# Fitting an antibody to an acidic, hydrophobic site on a HicB-like antitoxin

This site asks a binder to bury greasy side chains while satisfying the negative charges around them. Leucine, isoleucine and tyrosine lie exposed on a helix and a nearby loop, bordered by aspartates and glutamates that are costly to strip of water without a polar partner. The target is a HicB-like antitoxin domain-containing protein from Bacillota, and the binder is an antibody Fv. The structures and binding outcomes described here all come from prediction rather than measurement.

Target sequence: MGKIFYPAVFHPEDDGGYSVDFPDLLGCVTEGDTLEEAMAMAEDALGIYLYTLKEDKEEASAPSSPADIKVGGRDFVTLIEYDEVAYLKRTDSHAVKKTLTIPAWMDVLAKEHNLNFSNVLQNAIRRELNLA

Starting antibody: VH: QVQLVQSGAEVKKPGASVKVSCRASGYTLGRLAISWVRQAPGQGLEWMGWIIPNNGRTDYSQKLQGRVTMTTDTSTNTVYMELRTLQSDDTAVYYCARALGFFGKPPAGPQLTVWGQGTTVTVSS VL: DVVMTQSPLSLPVTLGQPASISCRSSQSLLYKYGDQALNWFQQGPGQSPRRLIYKASDRFSGVPDRFSGSGSGTDFTLKISRVEAEDVGVYYCMQNLQLPYTFGGGTKVEIK

Computed backbone of the complex, before any changes:
Amino acid sequence: MGKIFYPAVFHPEDDGGYSVDFPDLLGCVTEGDTLEEAMAMAEDALGIYLYTLKEDKEEASAPSSPADIKVGGRDFVTLIEYDEVAYLKRTDSHAVKKTLTIPAWMDVLAKEHNLNFSNVLQNAIRRELNLA
Amino acid sequence: QVQLVQSGAEVKKPGASVKVSCRASGYTLGRLAISWVRQAPGQGLEWMGWIIPNNGRTDYSQKLQGRVTMTTDTSTNTVYMELRTLQSDDTAVYYCARALGFFGKPPAGPQLTVWGQGTTVTVSS
Amino acid sequence: DVVMTQSPLSLPVTLGQPASISCRSSQSLLYKYGDQALNWFQQGPGQSPRRLIYKASDRFSGVPDRFSGSGSGTDFTLKISRVEAEDVGVYYCMQNLQLPYTFGGGTKVEIK
């Protein structure tokens, strides 16, 4: 659940924008009209790429060191962050139904105290995974 | 799980149009391209083009330029491929596939890892 | 357009024996960072195509290690070290260096 950083190459365009590609991730490309937009679009592209590979049960290439990426002209390298938890919260936060079983004595006590099972479960998951 | 589910088989006469749907389930259509690939009976695969659903950008093979249109309906999480002025040599199985292709210059991603089941289109007089 | 040429068109093999499929492009498929923009797909009888290899040599997860890809520039090879019954079908190479993406004509692998 840690953060991962991939080097991205930014190619300045004559109109003031940028195109972006990731040396380690073939086909992970994007662009922006400003540096700020290009950075945001690169973060989004990286997230889609890595999460899609994970969903497809594929391994992504390991990130290279930015020091090993050779660039020319006005191109430059910067690191783009991927944080899977942040990505999931942003892109896929809808509720899902889970069918579970608990001992009957727990069920009786939980109902007597009007516990919200969904809230209790979510809080337990946050604690187990050390999430905010 | 991620799936692409296509519309059913179609029989058309020459000169008609066909519109094939490809509904994504397990993820929301966005910046990843959906490619269309067709295969005539007993023949190889032919890439027709792609659409980037979130901005509607398309790139079509030159052979089909002017006859093909790809669109997205975000409310149903579906892309469509319409082929007009059908001829007998348009008889084929039409597949949609998710590509790791983003807006911009190629190369698009090599991972066409999710394919639809195919839609048979028969053009007969 | 990049023309992709496969050979042979038909490849009858004996079970347990190797198979080798050639794919040639009309221009170099070398991309930045040393990547080769060449993919391999397999299509079993009556099936949708499925991925095997990308970047000329990188197997997708779940693809048996008897499949290997090699080559660079304009000449590429897919090898099956020991053909099994499930390997029958048509194999396609595809370049994804530039639009339009183009496939080879296919190689039909069958058991003789």

Antibody residues carry H: for the heavy chain or L: for the light chain, and target residues have no prefix. Numbering is sequential along each chain.

At the start, the heavy chain covers the helix from Asp44 to Asp56. The light chain meets Asp21, Pro23 and Leu26 on one side and Lys57 and Glu58 on the other. Each design is made from, and compared with, the best so far, called the working design.

## The helical face and the Leu26 loop

The first design carries H:R31K in CDR-H1, and the prediction is improved binding. H:Arg31 forms a salt bridge with Asp44, packs on Ile48 and hydrogen bonds to Thr30. Lysine keeps the bridge and the packing but gives up the hydrogen bond, which therefore seems dispensable. Its slimmer tip may sit more easily beside the helix, though the contacts alone do not explain the gain. This becomes the working design.

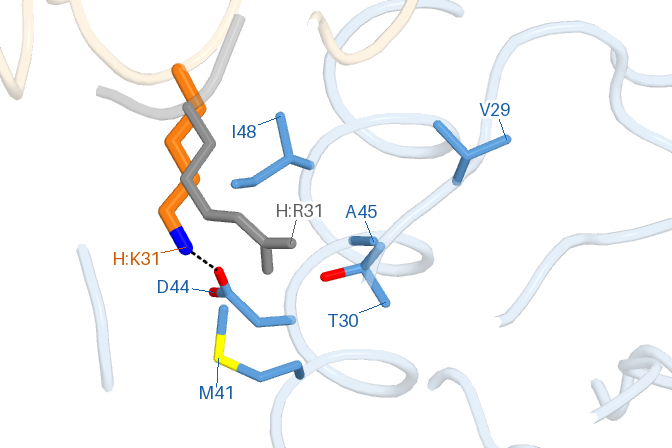
H:R31K is shown near Thr30, Asp44 and Ile48, with the old side chain gray, the new one orange and target residues blue. Each close-up shows one of several predicted models, with close polar atoms joined by dashes; the discussion ignores those that don't recur across predictions.

The next design combines H:N54K, H:F102L and L:A37L, and its affinity is estimated to be higher than the working design's. Position H:54 in CDR-H2 has no steady target contact with either side chain. In CDR-H3, H:Leu102 keeps the phenylalanine's backbone hydrogen bond to Gly27 and its packing on Ala45 and Ile48, but lets go of Val29. In CDR-L1, H:Leu102's fellow newcomer L:Leu37 reaches Leu26, which the alanine did not. Burying more of that leucine is a plausible benefit, but no edit can be credited alone. All three are carried forward.

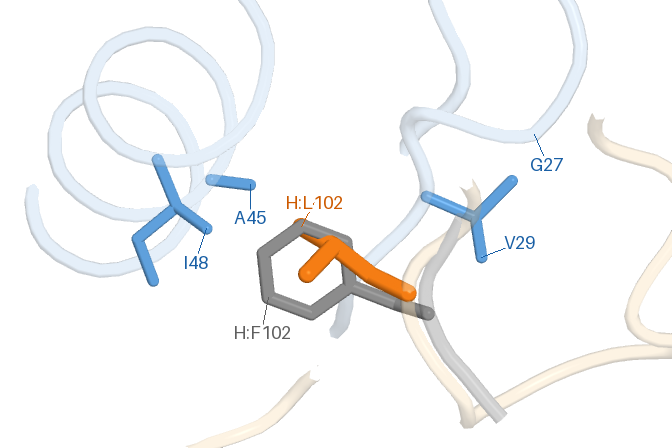
H:F102L is shown with Gly27, Val29, Ala45 and Ile48.

Together, H:R98K and L:Y31F are predicted to reduce binding sharply. In the working design, H:Arg98 of CDR-H3 pairs with Asp56, and L:Tyr31 of CDR-L1 rests on Leu26. The variant cannot be placed reliably on the target, so its contacts are unknown. Lysine may lack the reach or geometry that Asp56 requires, or the tyrosine hydroxyl may help organize its loop. Both edits look conservative, either could be responsible, and neither is kept.

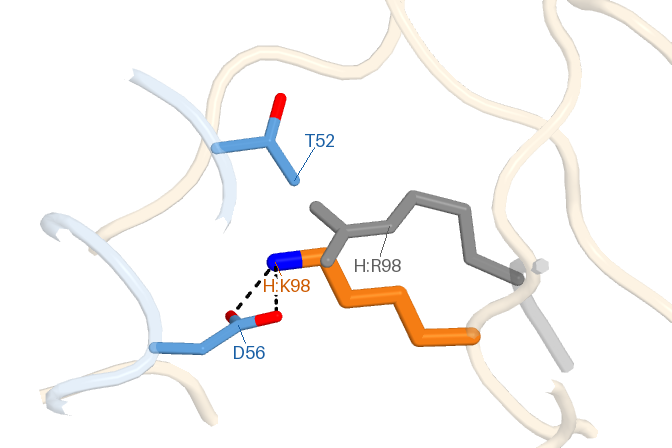
H:R98K is shown with Thr52 and Asp56.

## The edges near Glu55 and Leu26

The H:Y27W design comes out at predicted parity with the working design. Tyrosine at this CDR-H1 position only grazes Glu55, and tryptophan does the same. The larger ring apparently finds no additional surface to cover, and the tyrosine stays.

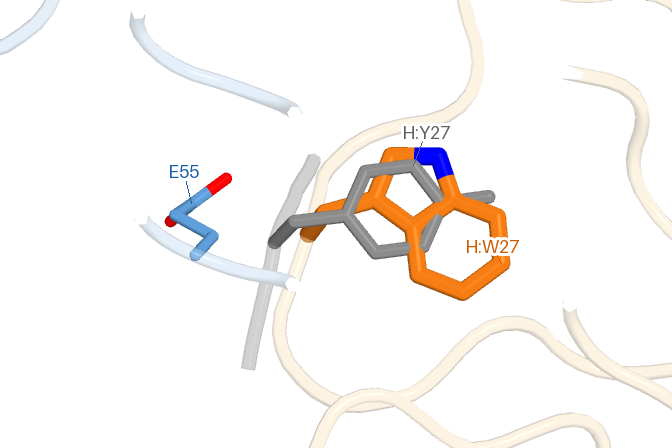
H:Y27W is shown beside Glu55.

For the framework edit L:Y54L, modelled binding is essentially unaltered. Neither residue holds a steady contact with the target. Nearby, L:Ser61 loses its packing on Glu58, seemingly at little cost. The edit is not adopted.

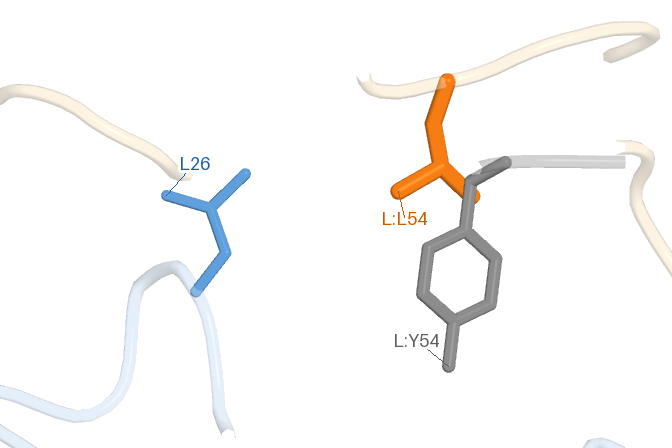
L:Y54L is shown with Leu26.

## The heavy-chain loops and the Asp21 patch

With H:L100Y, H:L102I and L:Y33H together, estimated affinity falls far below that of the working design. All three replace contact residues. H:Leu100 lies against Tyr49, Thr52 and Leu53, H:Leu102 meets Gly27, Ala45 and Ile48, and L:Tyr33 hydrogen bonds to Asp21 while packing on it and Pro23.

No dependable binding geometry emerges for the variant. Tyrosine might crowd the helix, isoleucine's branch near the backbone might strain CDR-H3, and histidine might fall short of Asp21. These possibilities cannot be separated here, and the working design stands.

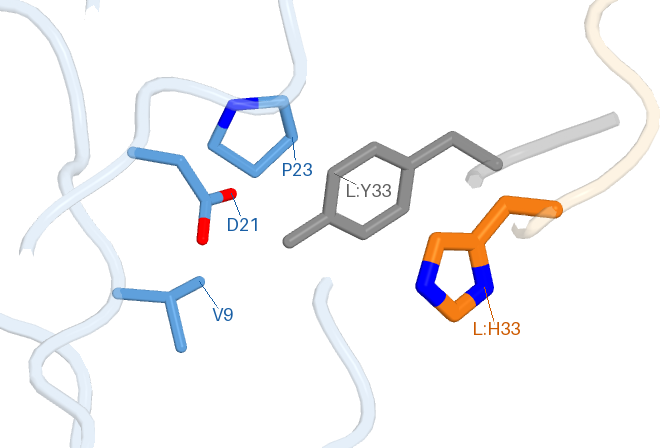
L:Y33H is shown with Val9, Asp21 and Pro23, with the variant laid onto the earlier design's pose.

In CDR-H3, H:Q111R is expected to reduce binding. The glutamine has no steady contact, whereas arginine gains a hydrogen bond to Tyr49. Meanwhile, H:Leu102 loses its packing on Ile48. One inference is that bringing a charge close to a hydrophobic surface costs more than the hydrogen bond repays. A new contact need not make a better interface, and this edit is dropped.

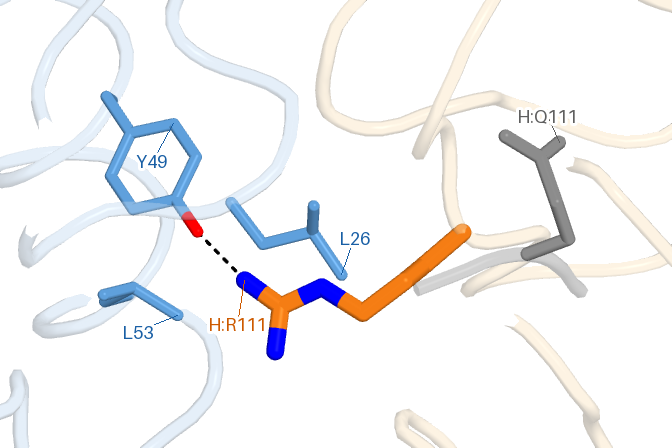
H:Q111R is shown with Leu26, Tyr49 and Leu53.

The H:N55S design shows neither a clear gain nor a clear loss in predicted affinity. This CDR-H2 position makes no steady contact before or after, so exchanging small polar side chains probably matters little to the target. The asparagine remains.

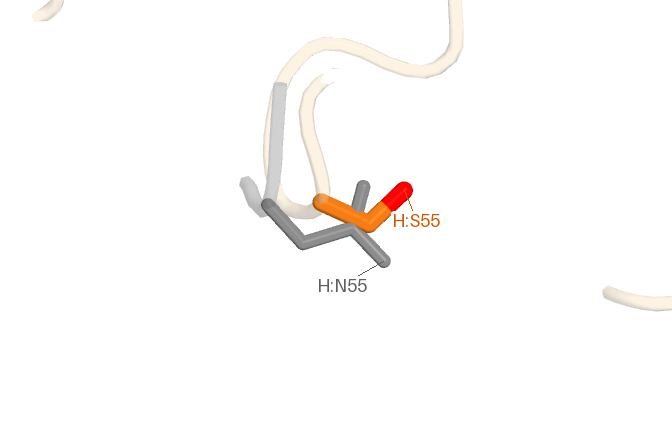
H:N55S is shown with no target residue close enough to be drawn.

For L:Y33S, L:D35E and L:F60L combined, the prediction is severely impaired binding. Before the edits, L:Tyr33 engages Asp21 and Pro23, L:Asp35 lies against Leu26, and L:Phe60 of CDR-L2 packs on Glu58. The variant's position on the target is too uncertain to give new contacts. Serine retains a hydroxyl but has neither tyrosine's reach nor its ring, which makes it a reasonable suspect. The longer acid and the second lost ring could also contribute, and all three edits are discarded.

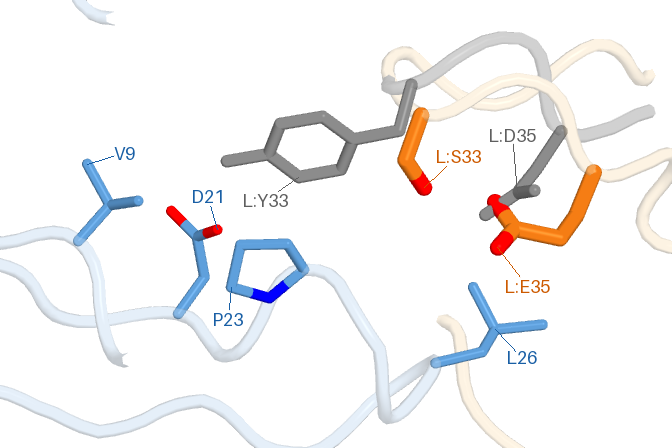
L:Y33S and L:D35E are shown with Val9, Asp21, Pro23 and Leu26.

## The Glu55 edge and the Gly27 loop

The H:Y27K design's affinity is estimated to be much lower than the working design's. Where tyrosine brushes Glu55, lysine instead packs on and forms a salt bridge with Asp92, outside the original site. The antibody shifts on the target, and H:Leu102 comes off Ile48. Since tryptophan is tolerated here, a ring may support the shape of CDR-H1, or the new charge may favor a poorer placement. The edit is not kept.

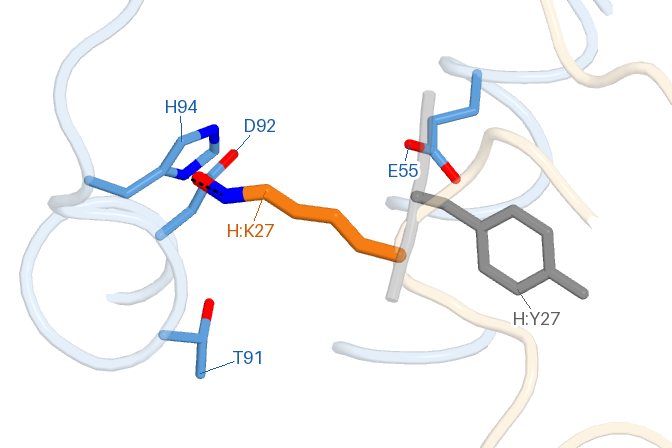
H:Y27K is shown with Glu55, Thr91, Asp92 and His94.

In CDR-H3, H:P106D and H:P110I together are predicted to boost binding. H:Pro106 has no steady contact, and the aspartate just brushes Val29. H:Pro110 grazes Leu26 and Tyr49, while the isoleucine grazes Gly27. Such faint contacts do not account for the gain, although removing two prolines may let the loop settle into a more suitable shape.

H:Leu102 loses its packing on Ile48 here too, so that loss alone is unlikely to explain the setbacks with H:Q111R and H:Y27K. Both edits enter the working design, with their separate contributions unknown.

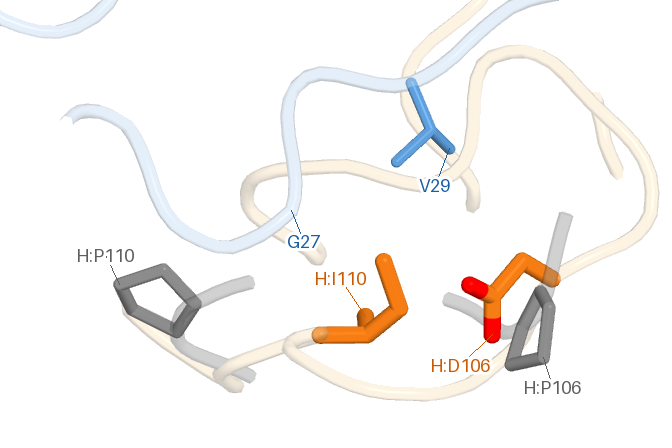
H:P106D and H:P110I are shown with Gly27 and Val29, with the old binder laid onto the new pose.

## The acidic rim at Asp21 and Glu55

In CDR-L1, L:K32R leaves predicted affinity about level. Lysine forms a salt bridge with Asp21, and arginine preserves it while adding some packing on the same residue. Either positive side chain seems to serve, and the lysine is retained.

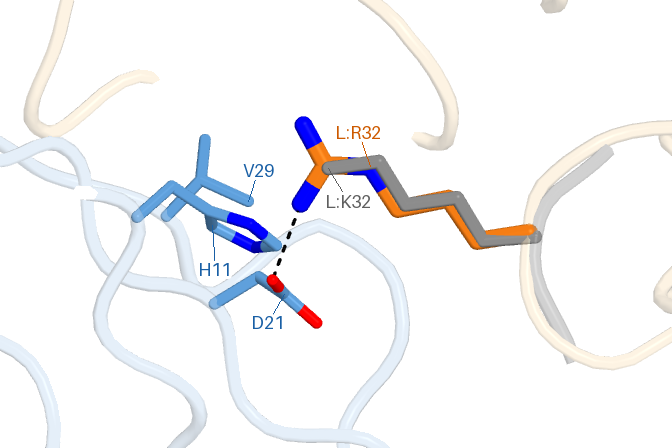
L:K32R is shown with His11, Asp21 and Val29.

Modelled binding is likewise little changed by H:G26S in CDR-H1. Glycine and serine both make only glancing contact with Glu55. Elsewhere, H:Lys105 begins to pack on Glu31, without evident benefit. The working design keeps its glycine.

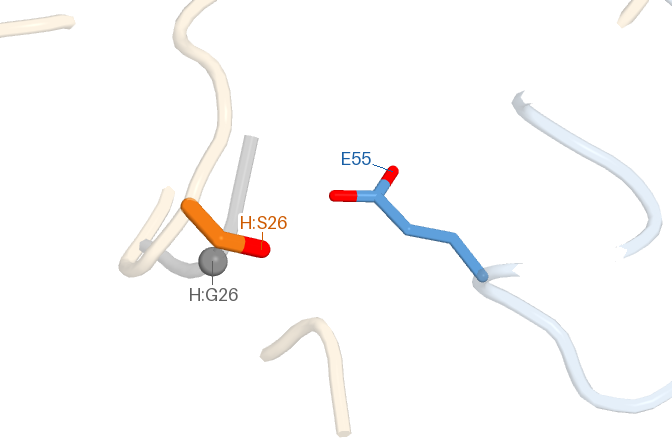
H:G26S is shown beside Glu55.

The L:Y33V design has a far lower estimated affinity than the working design. Tyrosine hydrogen bonds to Asp21 and packs on Asp21 and Pro23, whereas the short, nonpolar valine holds no steady contact. The antibody shifts, and neighboring L:Lys32 loses its salt bridge to Asp21. This single edit suggests that the tyrosine anchors the patch, consistent with the losses in the designs containing histidine or serine here. The tyrosine stays.

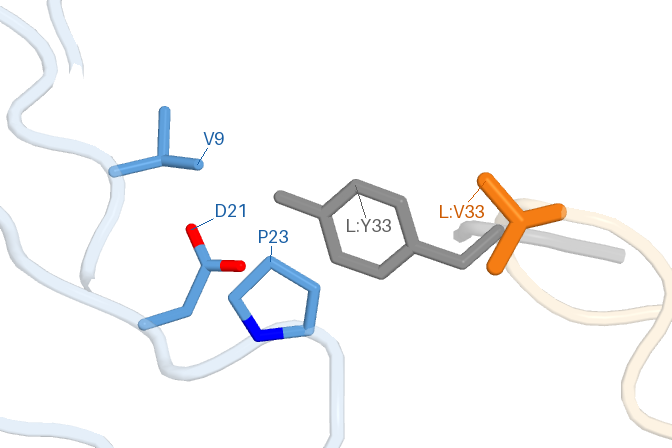
L:Y33V is shown with Val9, Asp21 and Pro23.

## The whole interface

The best design overall carries H:R31K, H:N54K, H:F102L, H:P106D, H:P110I and L:A37L. It is predicted to bind far better than the starting antibody, and its interface is modelled with confidence.

Final antibody: VH: QVQLVQSGAEVKKPGASVKVSCRASGYTLGKLAISWVRQAPGQGLEWMGWIIPKNGRTDYSQKLQGRVTMTTDTSTNTVYMELRTLQSDDTAVYYCARALGLFGKDPAGIQLTVWGQGTTVTVSS VL: DVVMTQSPLSLPVTLGQPASISCRSSQSLLYKYGDQLLNWFQQGPGQSPRRLIYKASDRFSGVPDRFSGSGSGTDFTLKISRVEAEDVGVYYCMQNLQLPYTFGGGTKVEIK

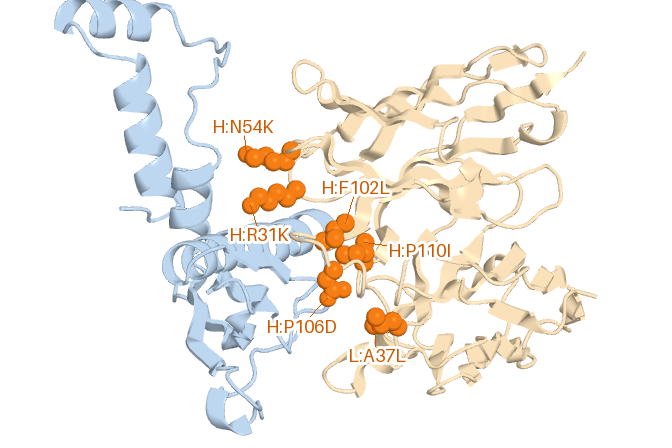
The final complex is shown with the target pale blue, the binder pale orange and side chains that differ from the start as orange spheres.

The predictions favor a hydrophobic center on the helix. H:Leu32 covers Ile48 and Thr52, H:Leu100 covers Tyr49, Thr52 and Leu53, and H:Phe103 now lies against Cys28, Ala45, Ile48 and Tyr49. H:Leu102 contributes a backbone hydrogen bond to Gly27, while L:Tyr31, L:Leu37 and L:Lys55 pack around Leu26.

Around this center, the favored design matches acids with positive side chains: H:Lys31 with Asp44, H:Arg98 with Asp56, L:Arg51 with Glu58, and L:Lys32, for which arginine also serves, with Asp21. L:Phe60 and L:Ser61 add packing and hydrogen bonds at the Lys57 and Glu58 loop. The clearest side-chain preference is for tyrosine at L:33, offering both a ring and a hydroxyl to the Asp21 and Pro23 patch.

The predictions argue against shrinking that tyrosine, replacing the ring at H:27 with lysine, or putting arginine at H:111, and they suggest caution in altering H:Arg98, H:Leu100 or L:Tyr31, which were changed only alongside other edits. Although the site is acidic, they favor positive charge where it meets a nearby acid without displacing the antibody.